# Working through a minibinder against a Thermofilaceae SCP2 domain-containing protein

The target was an SCP2 domain-containing protein from Thermofilaceae, possibly just one domain of it.

Target sequence: MVGMPVDMTTCILLDAIKRRLNTSEKFKSAARGWTGTILVKLTPTLPGLPYVYKTFITIRDGRCAEIRALEPEEEEKADITVEMSVSTFDVLLRGEASSAAMVLRGRVKIKGKVFELLKRSAILEEVNRAMREMIFGGKAIPAMLPYLKREFTF

Starting binder, 69 residues in three helices: MEEEIKEQEEFLEELFEMLRDFLEKNGDKEEKEFFERIYRIFKEAPKTSETFLEIFLALLFLIRKIFRR

In silico complex, binder last:
Amino acid sequence: MVGMPVDMTTCILLDAIKRRLNTSEKFKSAARGWTGTILVKLTPTLPGLPYVYKTFITIRDGRCAEIRALEPEEEEKADITVEMSVSTFDVLLRGEASSAAMVLRGRVKIKGKVFELLKRSAILEEVNRAMREMIFGGKAIPAMLPYLKREFTF
Amino acid sequence: MEEEIKEQEEFLEELFEMLRDFLEKNGDKEEKEFFERIYRIFKEAPKTSETFLEIFLALLFLIRKIFRR
């Protein structure tokens, strides 16, 4: 594919999540009137996996403008940083607890302009739902496989 | 629930197969070692949603490193 980004699989996944967020009325309502950036950090829970997974989310007045993955060594300042283990993220993705409940339990740490996010608690919940649909609902498999096969057979 | 876990496992197996074939032909030493570490964890760790999520995230990281070069 001439002119395609080198990291096609990640781009396709994150773009699908962005589009899913931007078609969610709950997300639009929660993000209305807010412009800011959120950095989500996931710490590993399995021994031998040596990375911190970072996702940078840019929101402009009711819309997700950008979602991109950062390299572990990449430093990017955001208005809000949300930190949790992959174990906690799995609980949130499965819908077994809200982000707010996990903050109160000390399993999700929010730093920065915390009150802006707490007023808009549905933002993280809609991100969790979109990720769940792409990862656990099987929707990512049909979208990703053609690009994976193309990239790995070229 | 049990069907969902099985589907996640089957998806990951397919992803591992494709990456293994690619890396055998095109991978450097570091990529191959990281692949084998992830695969060993996949085979030895409990078959749970949490494990499969973390394996998936590690594989995405590996794929990004392969195509970044």
């Amino acid at each position: 594919m001439v002119g395609m980004p080198v990291d096609m699989t990640t781009c396709i996944l994150l773009d699908a999540i962005k589009r899913r967020l931007n078609t969610s009325e709950k997300f639009k309502s929660a993000a209305r009137g807010w412009t800011g950036t959120i950095l989500v950090k996931l710490t590993p829970t399995l021994p031998g996996l040596p990375y911190v997974y970072k996702t940078f989310i840019t929101i402009r007045d009711g819309r997700c403008a950008e979602i991109r993955a950062l390299e572990p060594e990449e430093e990017e300042k955001a208005d809000i940083t949300v930190e949790m283990s992959v174990s906690t993220f799995d609980v949130l993705l499965r819908g077994e607890a809200s982000s707010a409940a996990m903050v109160l339990r000390g399993r999700v740490k929010i730093k920065g302009k915390v009150f802006e996010l707490l007023k808009r608690s549905a933002i993280l919940e809609e991100v969790n739902r979109a990720m769940r649909e792409m990862i656990f609902g099987g929707k990512a498999i049909p979208a990703m496989l053609p690009y994976l096969k193309r990239e790995f057979t070229f | 629930m049990e069907e969902e876990i099985k589907e996640q496992e089957e998806f990951l197996e397919e992803l591992f197969e494709m990456l293994r074939d690619f890396l055998e032909k095109n991978g450097d030493k570091e990529e191959k070692e990281f692949f084998e570490r992830i695969y060993r964890i996949f085979k030895e760790a409990p078959k749970t949603s949490e494990t499969f999520l973390e394996i998936f995230l590690a594989l995405l990281f590996l794929i990004r490193k392969i195509f970044r070069r």

The target's site included hydrophobic patches around L49, Y53 and V86 and from I135 to F152, alongside acidic D7, E71, D90 and E151. Nothing here was measured at the bench: both the structures and the effects on binding were computed.

Each mutant was made from the best design so far, called the template, and compared with it. Replaced residues always belong to the binder, and their contact partners to the target.

## 1. E54V

In helix 3, E54 lay against target P44, T45, L46, L49 and V86, hydrogen bonding to T45 and the T45 and L46 backbone. E54V was predicted to make the design bind worse and was dropped. The mutant could not be placed reliably; this template may have depended on hydrogen bonds that valine's side chain cannot make.

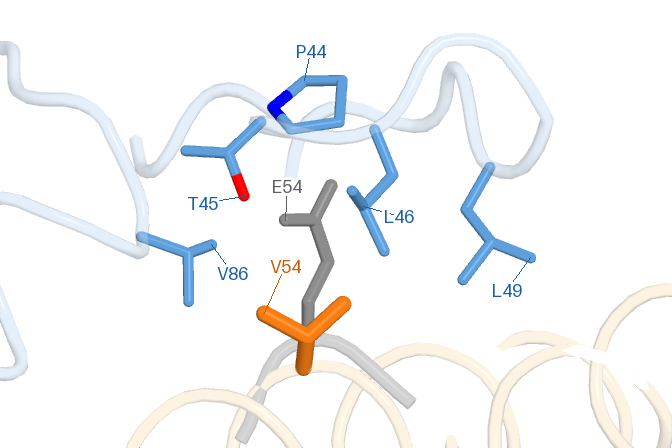
E54V is shown with the old side chain in gray, the new one in orange, and target P44, T45, L46, L49 and V86 in blue. Dashes in these pictures mark polar contacts in a single prediction; the text counts only contacts that most of the models share.

## 2. L15M

L15, in helix 1, only grazed target L148. L15M yielded a binder expected to grip more firmly, and it became the template. Methionine made the same marginal contact, so the contacts did not explain the gain.

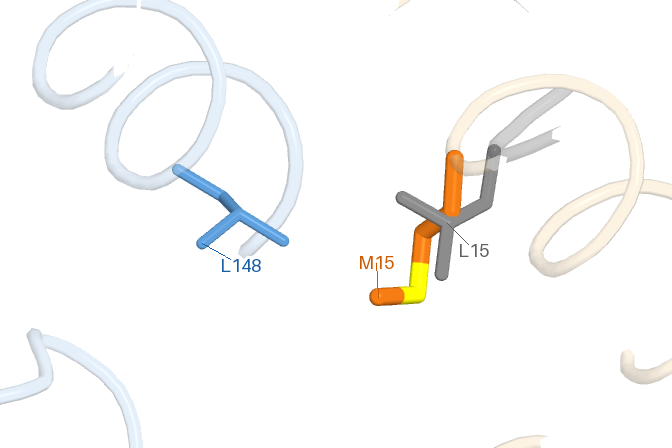
L15M is shown beside target L148.

## 3. E54I+F67K

In helix 3, E54 still held the target's T45 loop, while F67 rested on E151 and F152. The E54I+F67K form performed worse than the template in the prediction and was discarded. No dependable binding arrangement emerged. Losing the loop hydrogen bonds was again a plausible cause, but neither replacement was isolated.

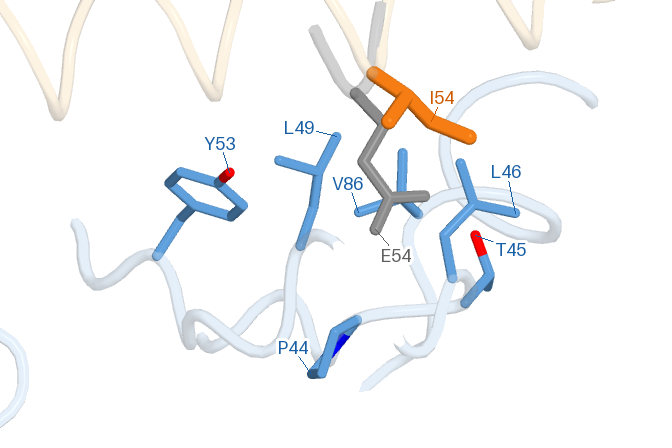
E54I is shown with target P44, T45, L46, L49, Y53 and V86.

## 4. Q8F+A58N

Q8 in helix 1 touched target F136, and A58 in helix 3 touched L49. Q8F+A58N improved modelled binding, and both were kept. F8 reached I135 as well as F136, while N58 stayed on L49. Binder F11 and S49 gained contacts, though F56 lost some. An aromatic ring probably suited the hydrophobic F136 patch, but N58 may also have contributed.

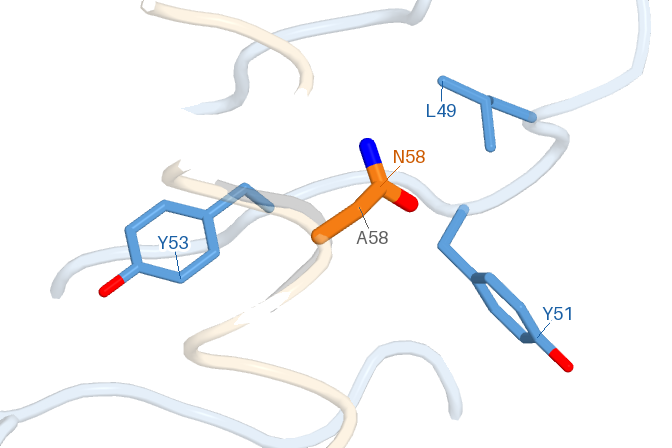
A58N is shown with target L49, Y51 and Y53.

## 5. I55V+L60K

In helix 3, I55 brushed target L49, and L60 sat loosely by D7, T9, T10 and L13. I55V+L60K gave a weaker predicted grip, so the template stayed. V55 had no lasting contact, whereas K60 formed a salt bridge with D7 and a hydrogen bond to T9. Binder F56, however, left target L13 and M144. The new polar bonds may not have repaid the lost packing and the cost of partly burying a charge.

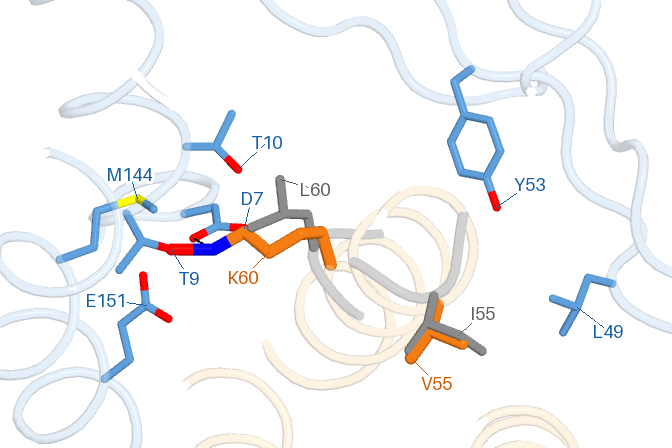
I55V+L60K is shown with target residues including D7, T9, T10 and L49.

## 6. M18I+F67K

M18 in helix 1 leaned on target L148 and K149, and F67 on E151 and F152. The M18I+F67K form was computed to outperform the template and replaced it. I18 kept the same partners, while K67 added contact with D7 and a salt bridge to E151. Lysine plausibly suited this acidic edge, although it had not rescued mutant 3 and I18 could share the credit.

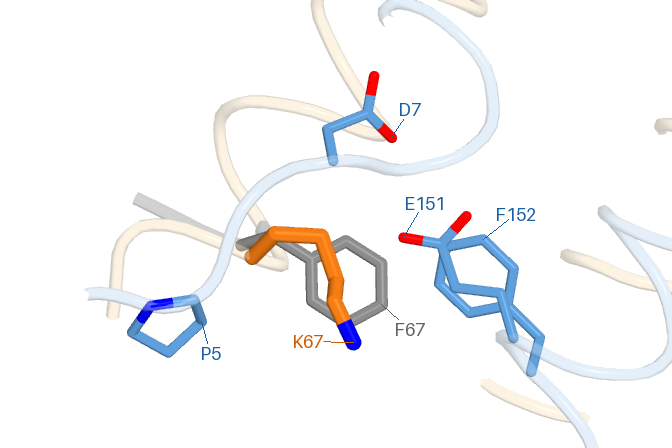
F67K is shown with target P5, D7, E151 and F152.

## 7. E14K+F61I

E14 in helix 1 contacted target L145, and F61 in helix 3 contacted Y51 and P72. E14K+F61I was predicted to make the design bind better, and both carried forward. K14 remained on L145, and I61 added Y53 to the old partners. The smaller branched side chain may have fitted better beside the tyrosines, though the charge reversal at 14 could also have mattered.

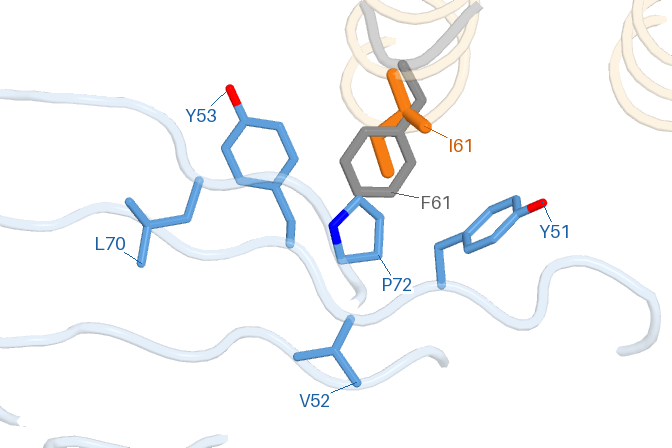
F61I is shown with target Y51, V52, Y53, L70 and P72.

## 8. I61L

I61 nestled against target Y51, Y53 and P72. I61L yielded a binder expected to hold about as firmly, so isoleucine stayed. Leucine reached the same residues, suggesting that this patch accepted either branching pattern.

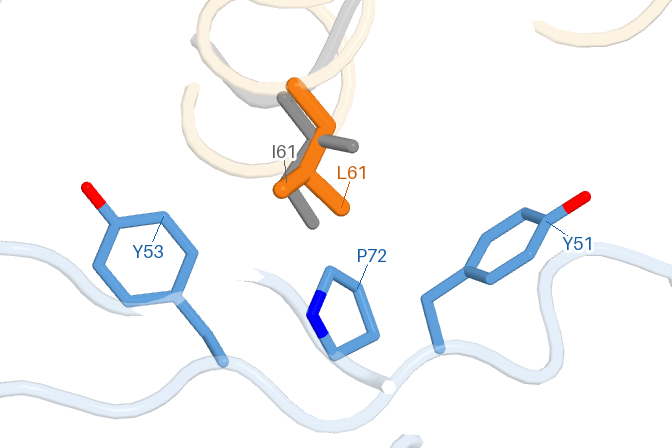
I61L is shown with target Y51, Y53 and P72.

## 9. F22Y

F22, in helix 1, lay against target F152. In the model, the F22Y form performed on a par with the template and was not adopted. Tyrosine preserved the contact, and its hydroxyl apparently added little.

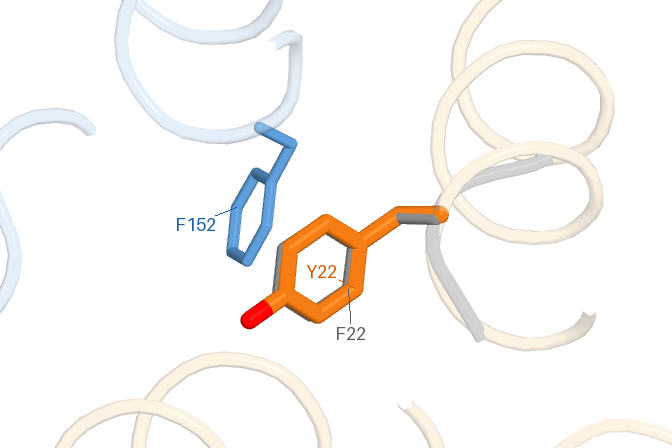
F22Y is shown beside target F152.

## 10. M1S+F56D+L57A+I63A

The N-terminal M1 touched target R94. Along helix 3, F56 met L13 and M144, L57 met Y53, and I63 met D7 and F152. Together these replacements made predicted binding far worse and were rejected. No trustworthy complex was obtained. Shrinking hydrophobic side chains and putting a charge among them probably undermined the helix's binding face, though no single replacement could be blamed.

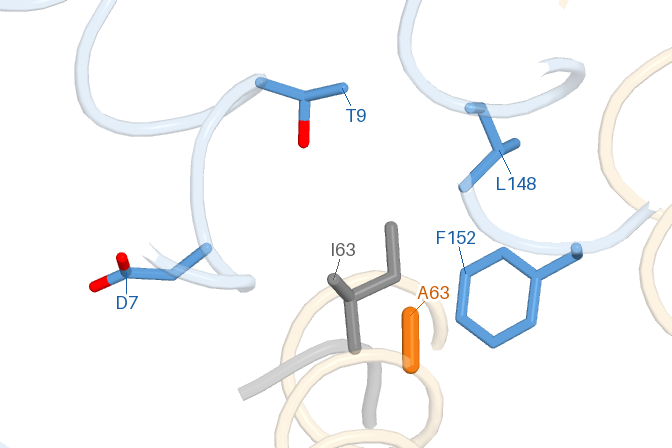
I63A is shown with target D7, T9, L148 and F152.

## 11. E7D+R68S

E7 in helix 1 skimmed target G138, and R68 in helix 3 formed a salt bridge with E71. E7D+R68S left the computed grip about the same, and the template stood. Binder D7 had no stable partner and S68 scarcely reached E71, but binder K65 paired with target E73. The original bridge was perhaps dispensable, or the new one compensated.

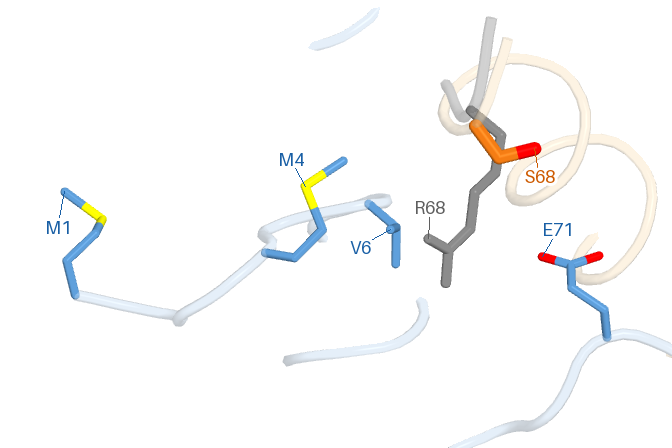
R68S is shown with target M1, M4, V6 and E71.

## 12. F52Q+E54I

F52 in helix 3 had no persistent target contact, while E54 hydrogen bonded to the T45 and L46 backbone. The F52Q+E54I form was predicted to roughly match the template and was not kept. Q52 lightly touched F136, and I54 settled on L46 and V86 without the hydrogen bonds. Unlike mutant 3, this design tolerated isoleucine, perhaps because intervening replacements supported the interface or because Q52 compensated.

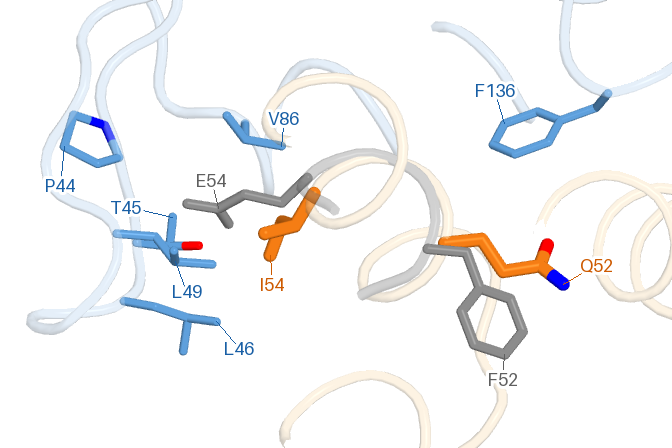
F52Q+E54I is shown with target P44, T45, L46, L49, V86 and F136.

## 13. F8Q+I63V

F8 covered target I135, F136 and I141, and I63 touched D7 and F152. F8Q+I63V weakened modelled binding and was dropped. Q8 retained only F136, whereas V63 kept its partners; binder S49 and K67 also lost contacts. Read with mutant 4, this suggested that the ring at 8 was useful, though neither mutant tested it alone.

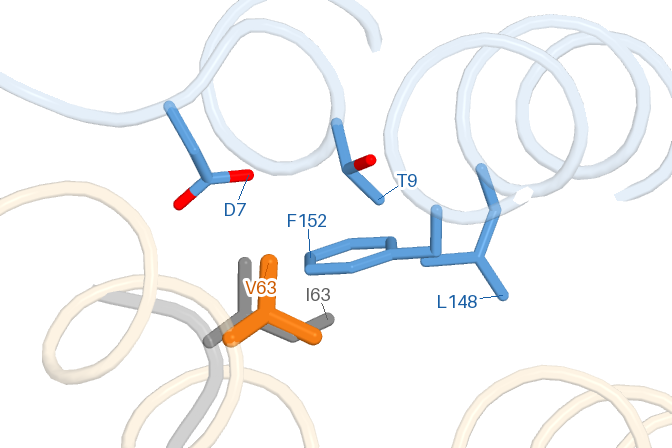
I63V is shown with target D7, T9, L148 and F152.

## 14. F22L+R37A+E50K+I61R

F22 touched target F152, and R37 in helix 2 grazed G48. In helix 3, E50 hydrogen bonded to S87 close to the like-charged D90, and I61 met Y51, Y53 and P72. The combination yielded a binder predicted to grip less firmly, and it was set aside.

L22 kept F152, A37 brushed L49, K50 hydrogen bonded to T45, and R61 gained a salt bridge to E71 but lost Y53. Better charge matching may not have offset poorer packing, though the individual effects were unresolved.

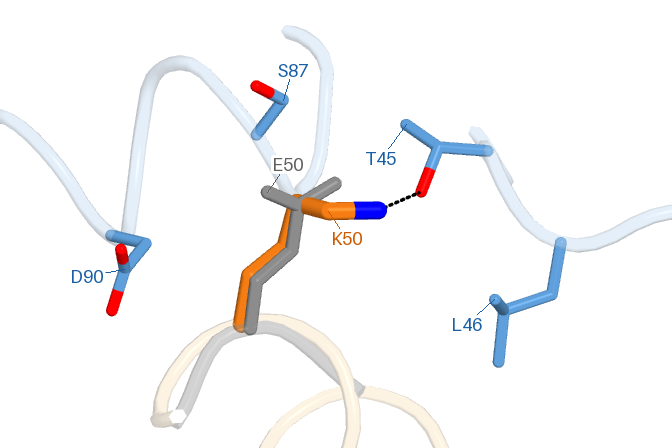
E50K is shown with target T45, L46, S87 and D90.

## 15. I61N+K67F

I61 occupied the target's Y51, Y53 and P72 patch, while K67 touched V6, D7 and F152 and paired with E151. The I61N+K67F form performed far worse in the prediction and was discarded. N61 hardly reached Y53, and F67 kept lysine's neighbors and added P5 but had no salt bridge. Lost hydrophobic packing and lost charge pairing could both have contributed.

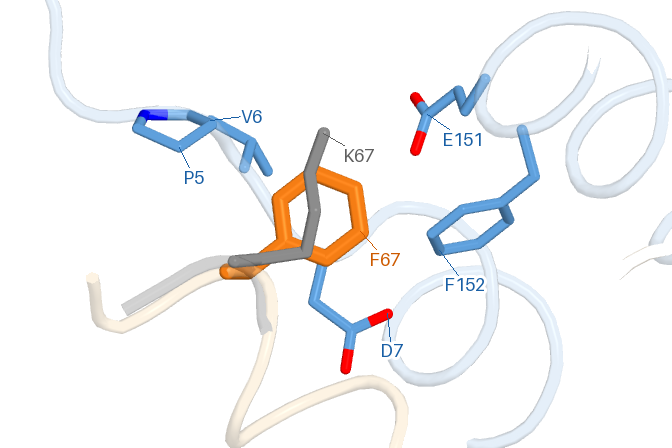
K67F is shown with target P5, V6, D7, E151 and F152.

## 16. F22Y+L23I+E54I+L57F

F22 lay on target F152, its helix 1 neighbor L23 had no regular partner, E54 held the T45 loop, and L57 touched Y53. These replacements were predicted to make the design bind better, and all entered the template.

Y22 stayed on F152, I23 remained uninvolved, and I54 met L46, L49 and V86. F57 reached L42 and F89 as well as Y53. F22Y alone and E54I with F52Q had been about neutral, so fuller packing by F57 was a reasonable but unisolated explanation.

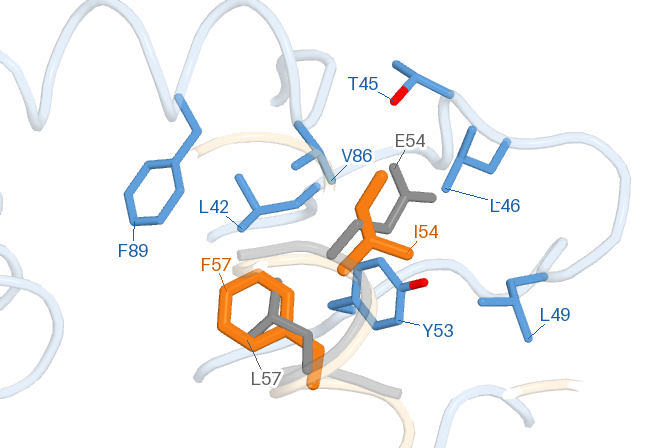
E54I+L57F is shown with target L42, T45, L46, L49, Y53, V86 and F89.

## 17. I41L+S49D+L53V+K67Q

I41 in helix 2 touched target G48 and L49. In helix 3, S49 hydrogen bonded to D90, L53 sat among F89, D90, L93 and F136, and K67 paired with E151. The resulting binder was expected to grip far less firmly and was rejected. Its position on the target was uncertain. Repulsion between binder D49 and target D90, reduced packing at 53 and the missing salt bridge were all possible causes.

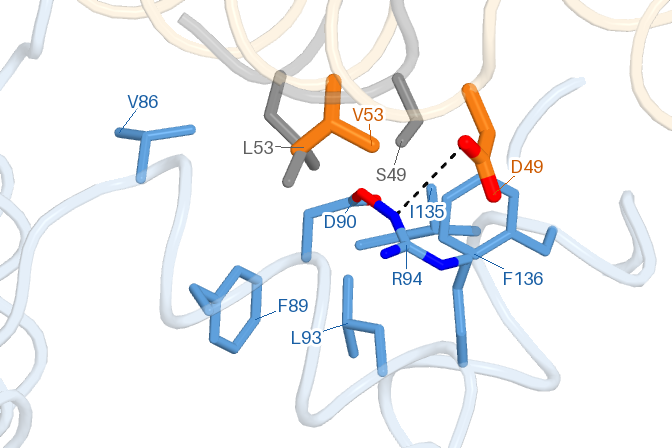
S49D+L53V is shown with target V86, F89, D90, L93, R94, I135 and F136.

## 18. K14R+L60E

K14 rested on target L145, and L60 on T9. The K14R+L60E form was computed to perform worse than the template and was not kept. R14 stayed on L145 but approached the positive K149. E60 hydrogen bonded to T10, while binder L53 lost target F89. As in mutant 5, a charge at 60 may have cost more than its bonds returned, although repulsion at 14 was another candidate.

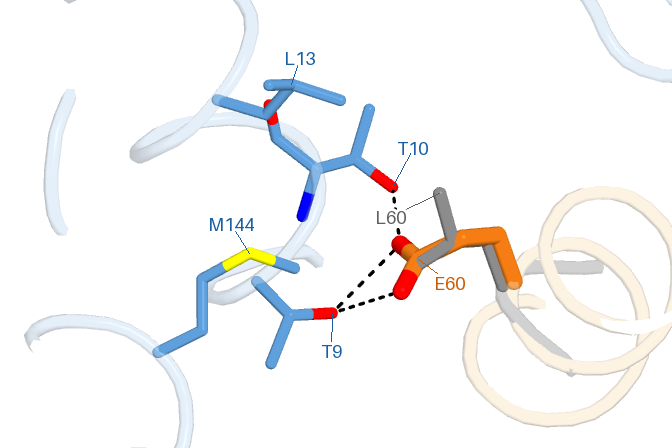
L60E is shown with target T9, T10, L13 and M144.

## The final design and what the target wants

The best design was mutant 16, predicted to bind far better than the start, with a confidently modelled interface. It carried Q8F+E14K+L15M+M18I+F22Y+L23I+E54I+L57F+A58N+F61I+F67K.

Final sequence: MEEEIKEFEEFLEKMFEILRDYIEKNGDKEEKEFFERIYRIFKEAPKTSETFLIIFFNLLILIRKIKRR

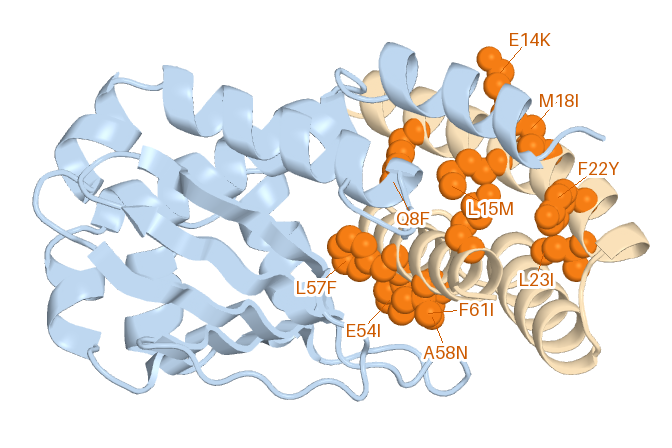
The final complex is shown with the target in pale blue, the binder in pale orange, and side chains that differ from the start as orange spheres.

The predictions favored a hydrophobic face on binder helix 3: L53 against target F89 and L93, F56 against L13 and M144, an aromatic at 57 reaching L42 and Y53, and isoleucine or leucine at 61. On helix 1, they favored phenylalanine at 8 beside target F136, with F11, M15 and I18 along the I141 to K149 stretch, and either phenylalanine or tyrosine at 22 against F152.

Around that packing, the favored designs kept binder S49 by target D90 and placed lysine at 67 by target E151. Binder position 54 accepted a hydrogen-bonding glutamate or, in later templates, isoleucine.

The predictions argued against charges at binder positions 56 and 60, polar residues at 61, an acid at 49, and smaller side chains at 53, 57 and 63. Those warnings came from combined replacements, so each remained tentative. More broadly, a new salt bridge or hydrogen bond often failed to improve predicted binding when hydrophobic packing was lost along with it.